# Designing a minibinder against FlaF

The target is the flagellar protein FlaF from Hyphomicrobiales.

Target sequence: MQPGIQAYAKTQIQALSQRELEARALLKAASKLQWLKENWDPSVTVIEDPLSHNRKVWAIFLASATEPDCTLPPDARKNIIGLARFVINQCMKILFEPDVTKLDLLIEINQHIAAGLRGSTGSDVANLSAPAPGPEPLAATG

Starting binder: RSIEDEREGEMSLEEFGEAFEELRERGEKEELLEYLGRALAMLLRSLSPADRERYRRAVREAA

A model of the two together, with the target as the first chain:
């Protein structure tokens, strides 16, 4: 294997495995919430673990997206922060006021975010850092 | 748009929840969430090296 090819392949493998780990974390949390929905029991000893696990996953995303040096595009950063805070707050609400009907939204959020992560790994758009020569964002400056 | 004020404190949780429920009712939430999943895929590379390592470890432990 050529030396440059080896270094290139390692970098790509690391990026793909990270997205897959993120998707797995979200789907594991969704699975625990789905189990809770199907085996609903409002006692703290039953509901605490699935809800706290989901909070932990989203707290990771929140903490990283709020870092001052995070370079996510501003709109994406704002929406990821907003979504993470919403999910964490919903998990807390269910812990204090148990309500099985609020689990579906949390499950759907995790599943669709994970689908988006996996969609990113399935195409050459893994280079999302590459500036798309897109249409004309600057042309909107009327 | 500037977000150093209330937007730095983020959109209120109630405002976000209402907007998200409205999208859910219209069947449009899937497109937004999939877009945010693609944006989330950029998160690792958007962090400093030190934050990147902390992020990787945390995600691995949660997976």
């Amino acid at each position: 294997m050529q030396p440059g090819i080896q270094a290139y392949a390692k970098t790509q493998i690391q990026a793909l495995s990270q997205r897959e780990l993120e998707a797995r974390a979200l789907l594991k949390a969704a699975s625990k919430l789905q189990w809770l929905k199907e085996n609903w029991d409002p006692s703290v000893t039953v509901i605490e673990d699935p809800l706290s696990h989901n909070r932990k996953v989203w707290a990771i995303f929140l903490a990283s997206a709020t870092e001052p040096d995070c370079t996510l595009p501003p709109d994406a950063r704002k929406n990821i922060i907003g979504l993470a805070r919403f999910v964490i707050n919903q998990c807390m609400k269910i812990l204090f006021e148990p309500d099985v009907t609020k689990l579906d939204l949390l499950i759907e959020i995790n599943q669709h975010i994970a689908a988006g992560l996996r969609g990113s790994t399935g195409s050459d758009v893994a280079n999302l850092s590459a500036p798309a020569p897109g249409p004309e964002p600057l042309a909107a400056t009327g | 748009r500037s977000i150093e004020d209330e937007r730095e404190g983020e959109m209120s949780l109630e405002e976000f929840g209402e907007a998200f429920e409205e999208l859910r009712e219209r069947g449009e939430k899937e497109e937004l969430l999939e877009y945010l999943g693609r944006a989330l895929a950029m998160l690792l590379r958007s962090l400093s090296p030190a934050d990147r390592e902390r992020y990787r470890r945390a995600v691995r432990e949660a997976a």

All structures and binding effects here are computed predictions, not experimental findings.

## Variant 1: F16I

Binder F16, in helix 1, rests against target G82, L83 and F86. True or false: F16I would boost predicted affinity.

Result: False; it falls sharply, and the starting binder remains the current lead. No reliable bound structure emerges, so contacts cannot explain the loss.

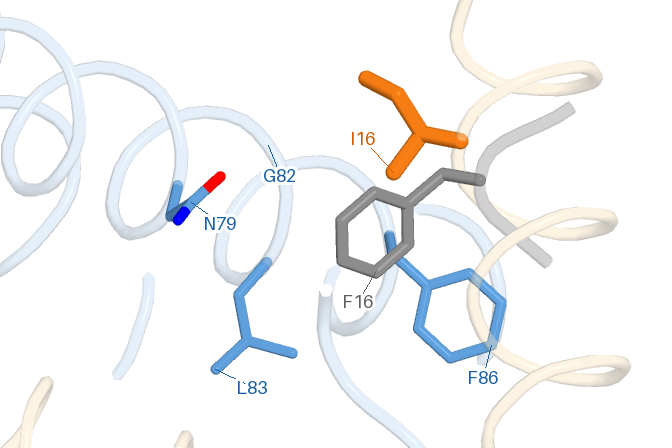
F16I near target N79, G82, L83 and F86, with the old side chain gray, the new orange and target residues blue. The close-ups each come from a single predicted structure, whose polar contacts are dashed; a bond that most other predictions lack is treated as absent in the text.

## Variant 2: L44A

Binder L44, in helix 2, touches target Q18. Does L44A lose or gain predicted affinity relative to the current lead?

Result: It gains greatly, and L44A is kept. Alanine still touches Q18, suggesting a small side chain fits better here. Binder A63 gains a backbone hydrogen bond to target K28, while binder R54 loses its salt bridge to target E67.

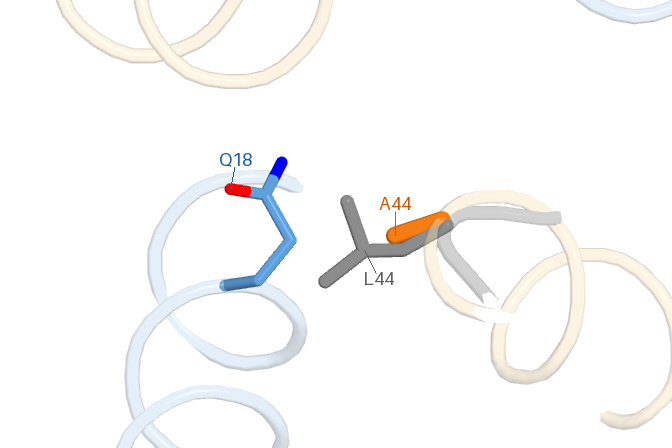
L44A beside target Q18.

## Variant 3: F16V

Binder F16 still contacts target G82, L83 and F86. Is F16V predicted to bind more weakly than the current lead, or more strongly?

Result: Probably neither, so the lead stands. Valine touches only F86. The ring appears dispensable, though why valine is tolerated and isoleucine is not remains unclear.

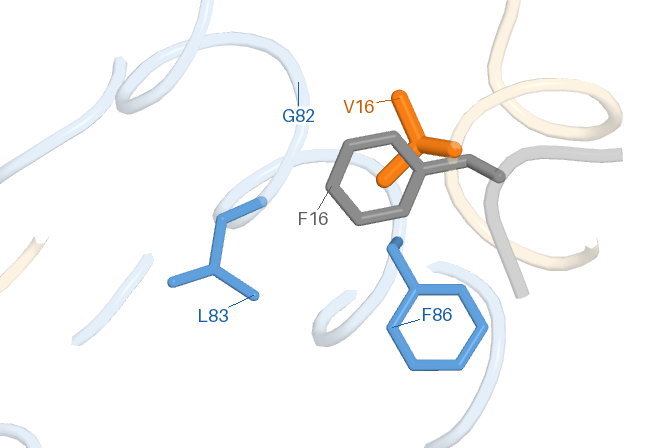
F16V with target G82, L83 and F86.

## Variant 4: R24K

Binder R24, in helix 1, lies against target L105. Does R24K weaken the modelled interaction?

Result: No, it is essentially unaffected, and R24 stays. Lysine forms a salt bridge with target E108, and binder Y35 meets target A76, without net benefit.

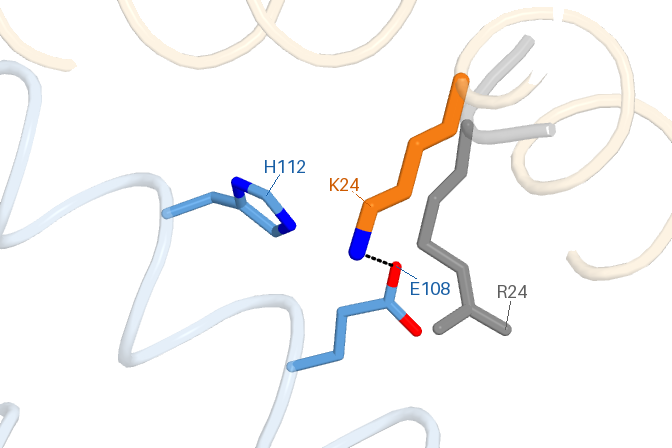
R24K near target E108 and H112, with the old binder overlaid on the new pose.

## Variant 5: S48Y and Y55S

Binder loop residue S48 grazes target D69. Binder Y55, in helix 3, contacts target Q18, I60, F61 and S64 and hydrogen-bonds to E22. True or false: S48Y with Y55S would raise computed affinity.

Result: False; it drops steeply, and both are discarded. No dependable pose emerges. Losing the Y55 ring is a plausible cause, but neither replacement is tested alone.

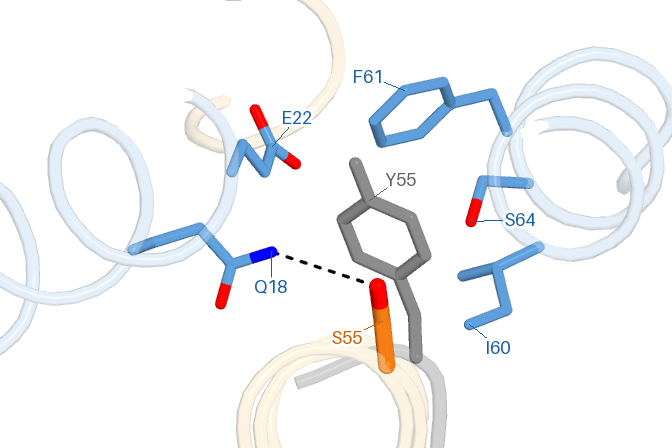
Y55S with target Q18, E22, I60, F61 and S64.

## Variant 6: G17E

Binder G17, in helix 1, only brushes target F86. Does G17E gain or lose modelled affinity?

Result: Neither, so the lead holds. Glutamate touches target F86, hydrogen-bonds to N89 and pairs with K93. The cost of shedding water may offset these bonds.

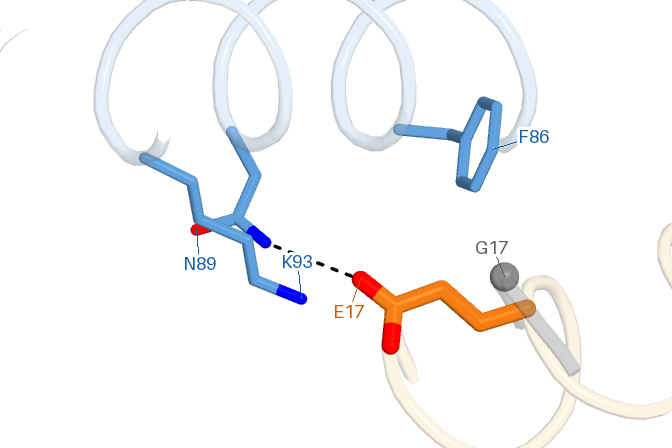
G17E with target F86, N89 and K93.

## Variant 7: R56S

Binder R56, in helix 3, leans on target Q18. Would R56S make predicted binding weaker or stronger?

Result: Probably neither, and R56 remains. Serine hydrogen-bonds to Q18, perhaps trading one modest contact for another.

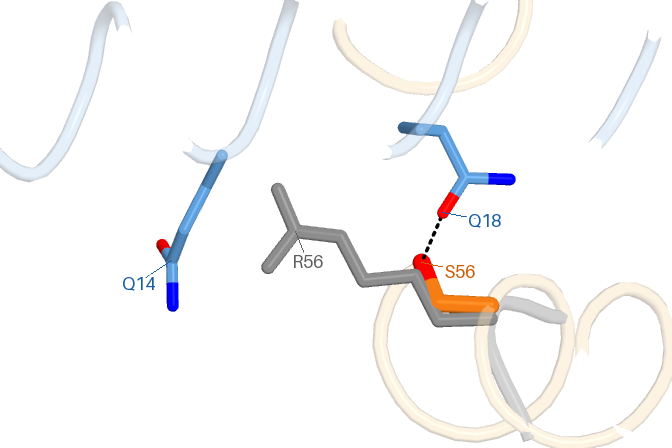
R56S near target Q14 and Q18.

## Variant 8: E30K

Binder E30, in helix 2, contacts target H112. Does E30K weaken the computed interaction?

Result: No, it hardly changes, and E30 stays. Lysine also meets H112, suggesting that charge matters little here.

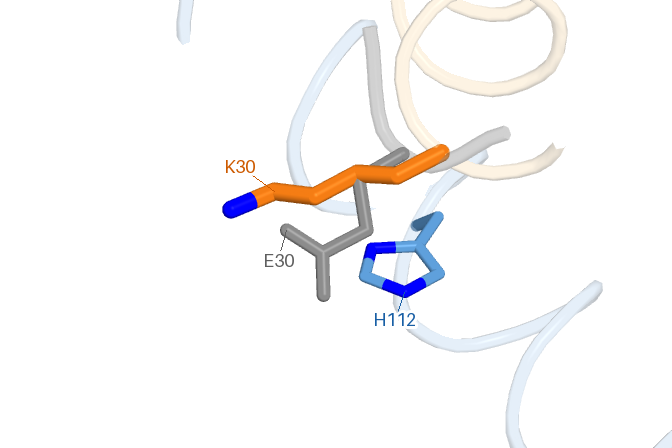
E30K beside target H112.

## Variant 9: E6Y and K29L

Binder E6, in helix 1, has no consistent target contact, while binder K29, in helix 2, skims target L105. True or false: E6Y with K29L would boost predicted affinity.

Result: True, it rises, and both enter the current lead. Y6 only grazes target R85, and L29 still skims target L105. These slight contacts do not explain the gain, and neither replacement can be credited alone.

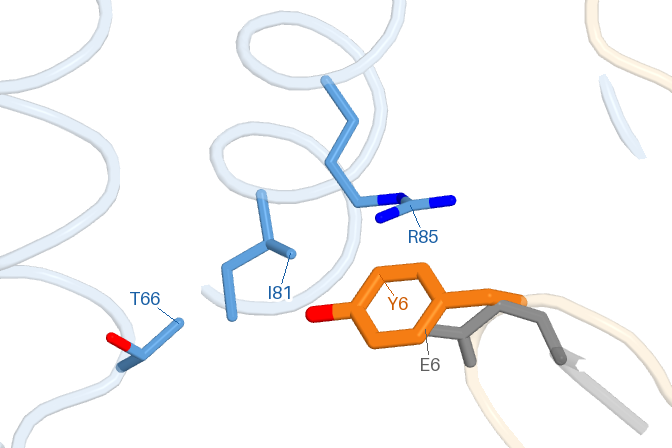
E6Y near target T66, I81 and R85.

## Variant 10: L40D and D51N

Binder L40, in helix 2, nestles against target F61, I80 and L117. Binder D51, in helix 3, sits near the likewise negative target E67 and D69. Does L40D with D51N lose or gain predicted affinity?

Result: It loses, and neither is kept. N51 hydrogen-bonds to target D69, but D40 keeps only F61 of its hydrophobic partners and lies near acidic target E22. Charge in this greasy patch probably hurts, although the effects are not separated.

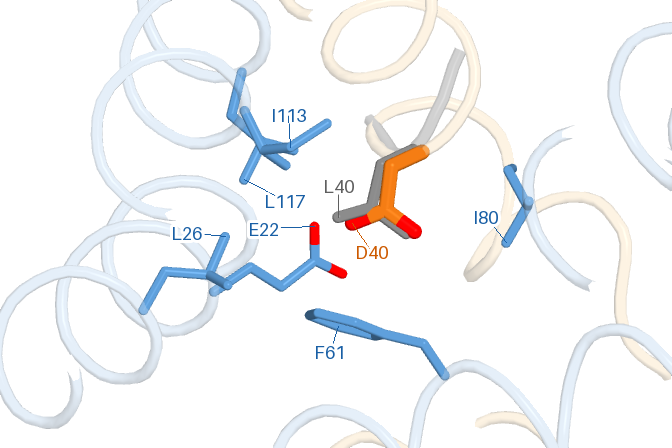
L40D with target E22, L26, F61, I80, I113 and L117.

## Variant 11: S48N and D51N

Binder S48 brushes target D69, and binder D51 touches target E67. Would S48N with D51N make modelled binding weaker or stronger?

Result: Probably neither; the lead is unchanged. N48 hydrogen-bonds to D69, and N51 still touches E67. D51N seems tolerable, which points toward L40D as the cause of the previous loss.

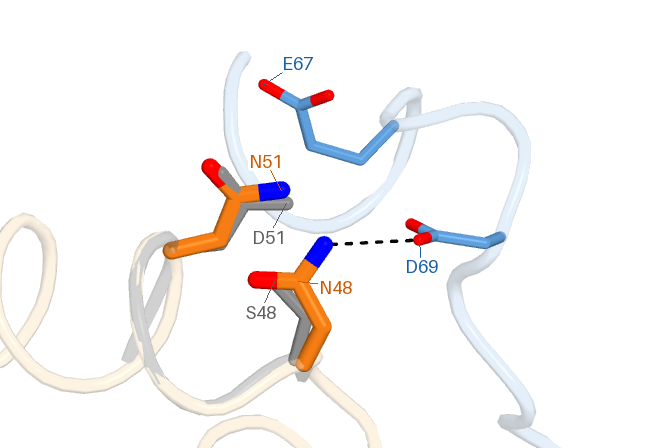
D51N and S48N beside target E67 and D69.

## Variant 12: L29Y

Binder L29 makes glancing contact with target L105. Does L29Y weaken the predicted interaction?

Result: No, it is much the same, and L29 stays. Tyrosine hydrogen-bonds to target E108 while binder R24 loses its packing there, possibly an even exchange.

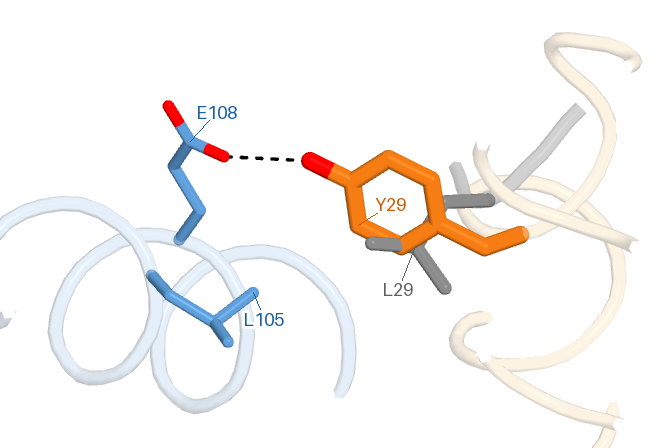
L29Y near target L105 and E108.

## Variant 13: L32N

Binder L32, in helix 2, rests on target L138. True or false: L32N would increase computed affinity.

Result: False; it stays level, and L32 remains. Asparagine finds no lasting partner, suggesting this contact with the target's tail contributes little.

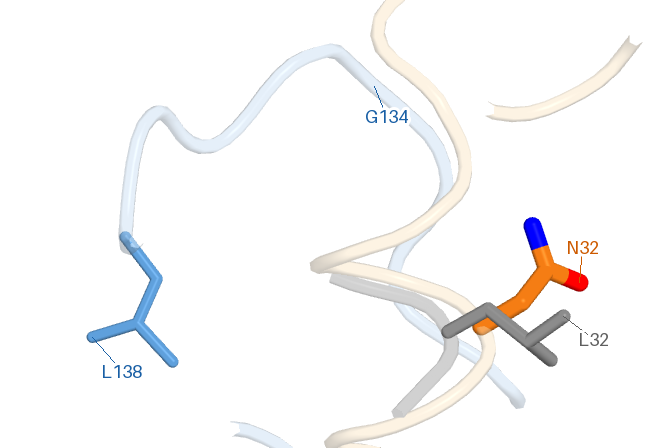
L32N near target G134 and L138.

## Variant 14: A39Q

Binder A39, in helix 2, scarcely reaches target L72, A76 and I80. Does A39Q lose or gain modelled affinity?

Result: It gains, and A39Q joins the current lead. Glutamine fits against target A76 and L128 and hydrogen-bonds to N79. Its length probably fills spare room while its amide finds a polar partner.

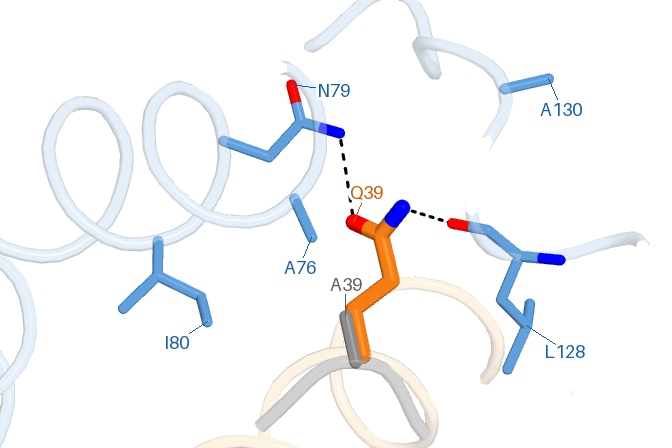
A39Q with target A76, N79, I80, L128 and A130.

## Variant 15: M42Y

Binder M42, in helix 2, contacts target P73. Is M42Y expected to bind more weakly than the current lead, or more strongly?

Result: About equally, so M42 stays. Tyrosine meets target V125 and L128 instead, apparently a comparable hydrophobic contact.

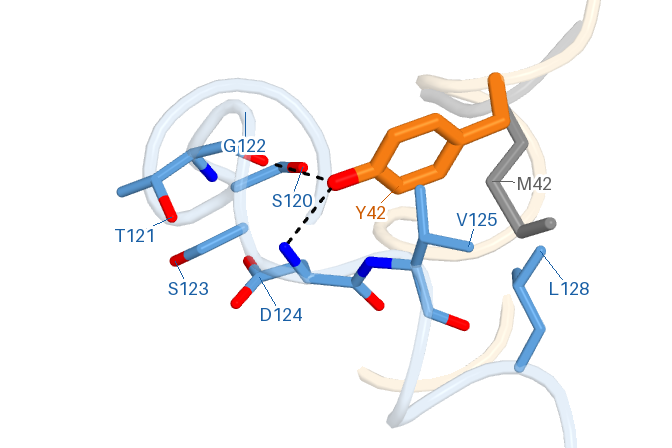
M42Y near target S120 through V125 and L128.

## Variant 16: R45D

Binder R45, in helix 2, lightly touches target V125. Does R45D weaken the modelled interaction?

Result: No, it is essentially unaffected, and the lead stands. Aspartate makes no stable contact, consistent with a peripheral position.

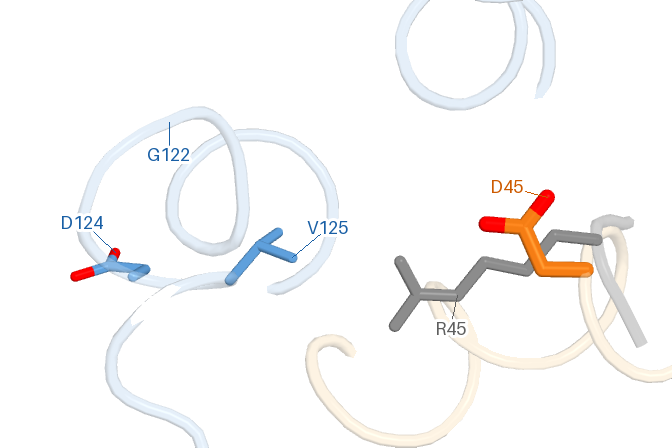
R45D near target G122, D124 and V125.

## Variant 17: L23K

Binder L23, in helix 1, has no regular target partner. True or false: L23K would boost predicted affinity.

Result: False; it holds level, and L23 remains. Lysine meets target P137, and binder F16, F20 and L32 reach target L138. Again, tail contacts seem to add little.

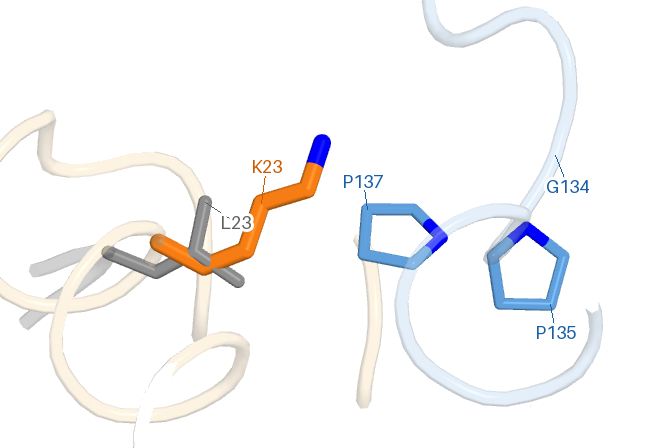
L23K near target G134, P135 and P137.

## Variant 18: A62G

Binder A62, in helix 3, makes a backbone hydrogen bond to target H53. Does A62G gain or lose computed affinity?

Result: It loses heavily, so A62 stays. Glycine only grazes H53, the binder shifts, and binder Y35 and R38 lose contact with target L128. Glycine's flexibility may loosen the helix end that positions the bond.

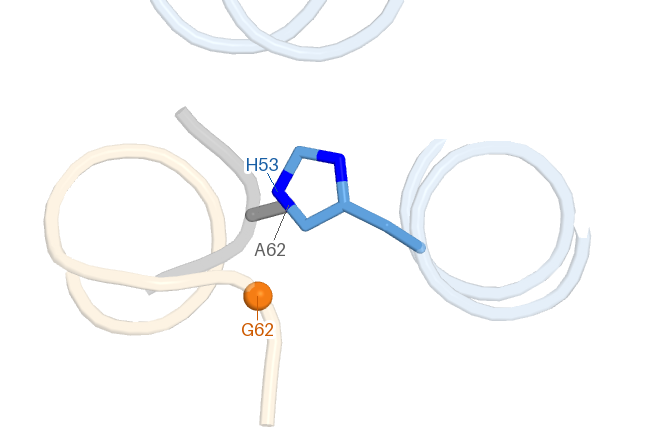
A62G beside target H53, with the old binder overlaid on the new pose.

## Variant 19: L33R

Binder L33, in helix 2, sits against target I109, H112 and I113. Would L33R make predicted binding weaker or stronger?

Result: Weaker, most likely, and L33 stays. Arginine touches target H112 and A115 but leaves both isoleucines as the binder moves. A charged group probably suits this hydrophobic surface poorly.

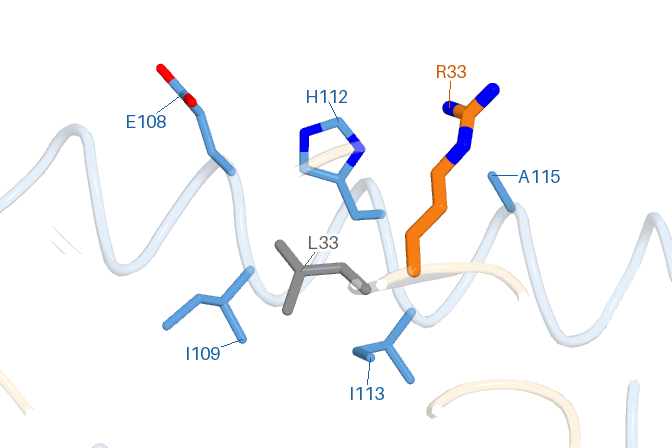
L33R with target E108, I109, H112, I113 and A115.

## What FlaF wants from a binder

The best design carries E6Y, K29L, A39Q and L44A, and is predicted to bind far better than the start.

Final sequence: RSIEDYREGEMSLEEFGEAFEELRERGELEELLEYLGRQLAMLARSLSPADRERYRRAVREAA

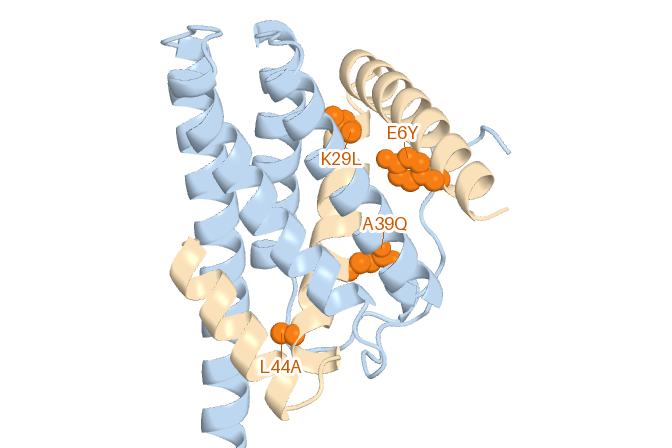
The final complex, with the target pale blue, the binder pale orange and side chains that differ from the start as orange spheres.

The predictions favor a hydrophobic face on binder helix 2, with L33 against target I109 and I113, and L40 against target F61, I80 and L117. On that helix they prefer alanine to leucine at 44, beside target Q18, and glutamine to alanine at 39, reaching target N79. They also favor Y6 and L29 as a pair, for unclear reasons.

In binder helix 3, they support keeping aromatic Y55 against target E22, I60 and F61, and helix-friendly A62 beside target H53. Binder position 16, facing target F86, accepts phenylalanine or valine.

They disfavor isoleucine at binder position 16, arginine at 33 and glycine at 62. Aspartate at 40 and serine at 55 also look harmful, though each appears only in a pair. Extra polar bonds at the edges and added contacts with the target's tail bring little predicted benefit.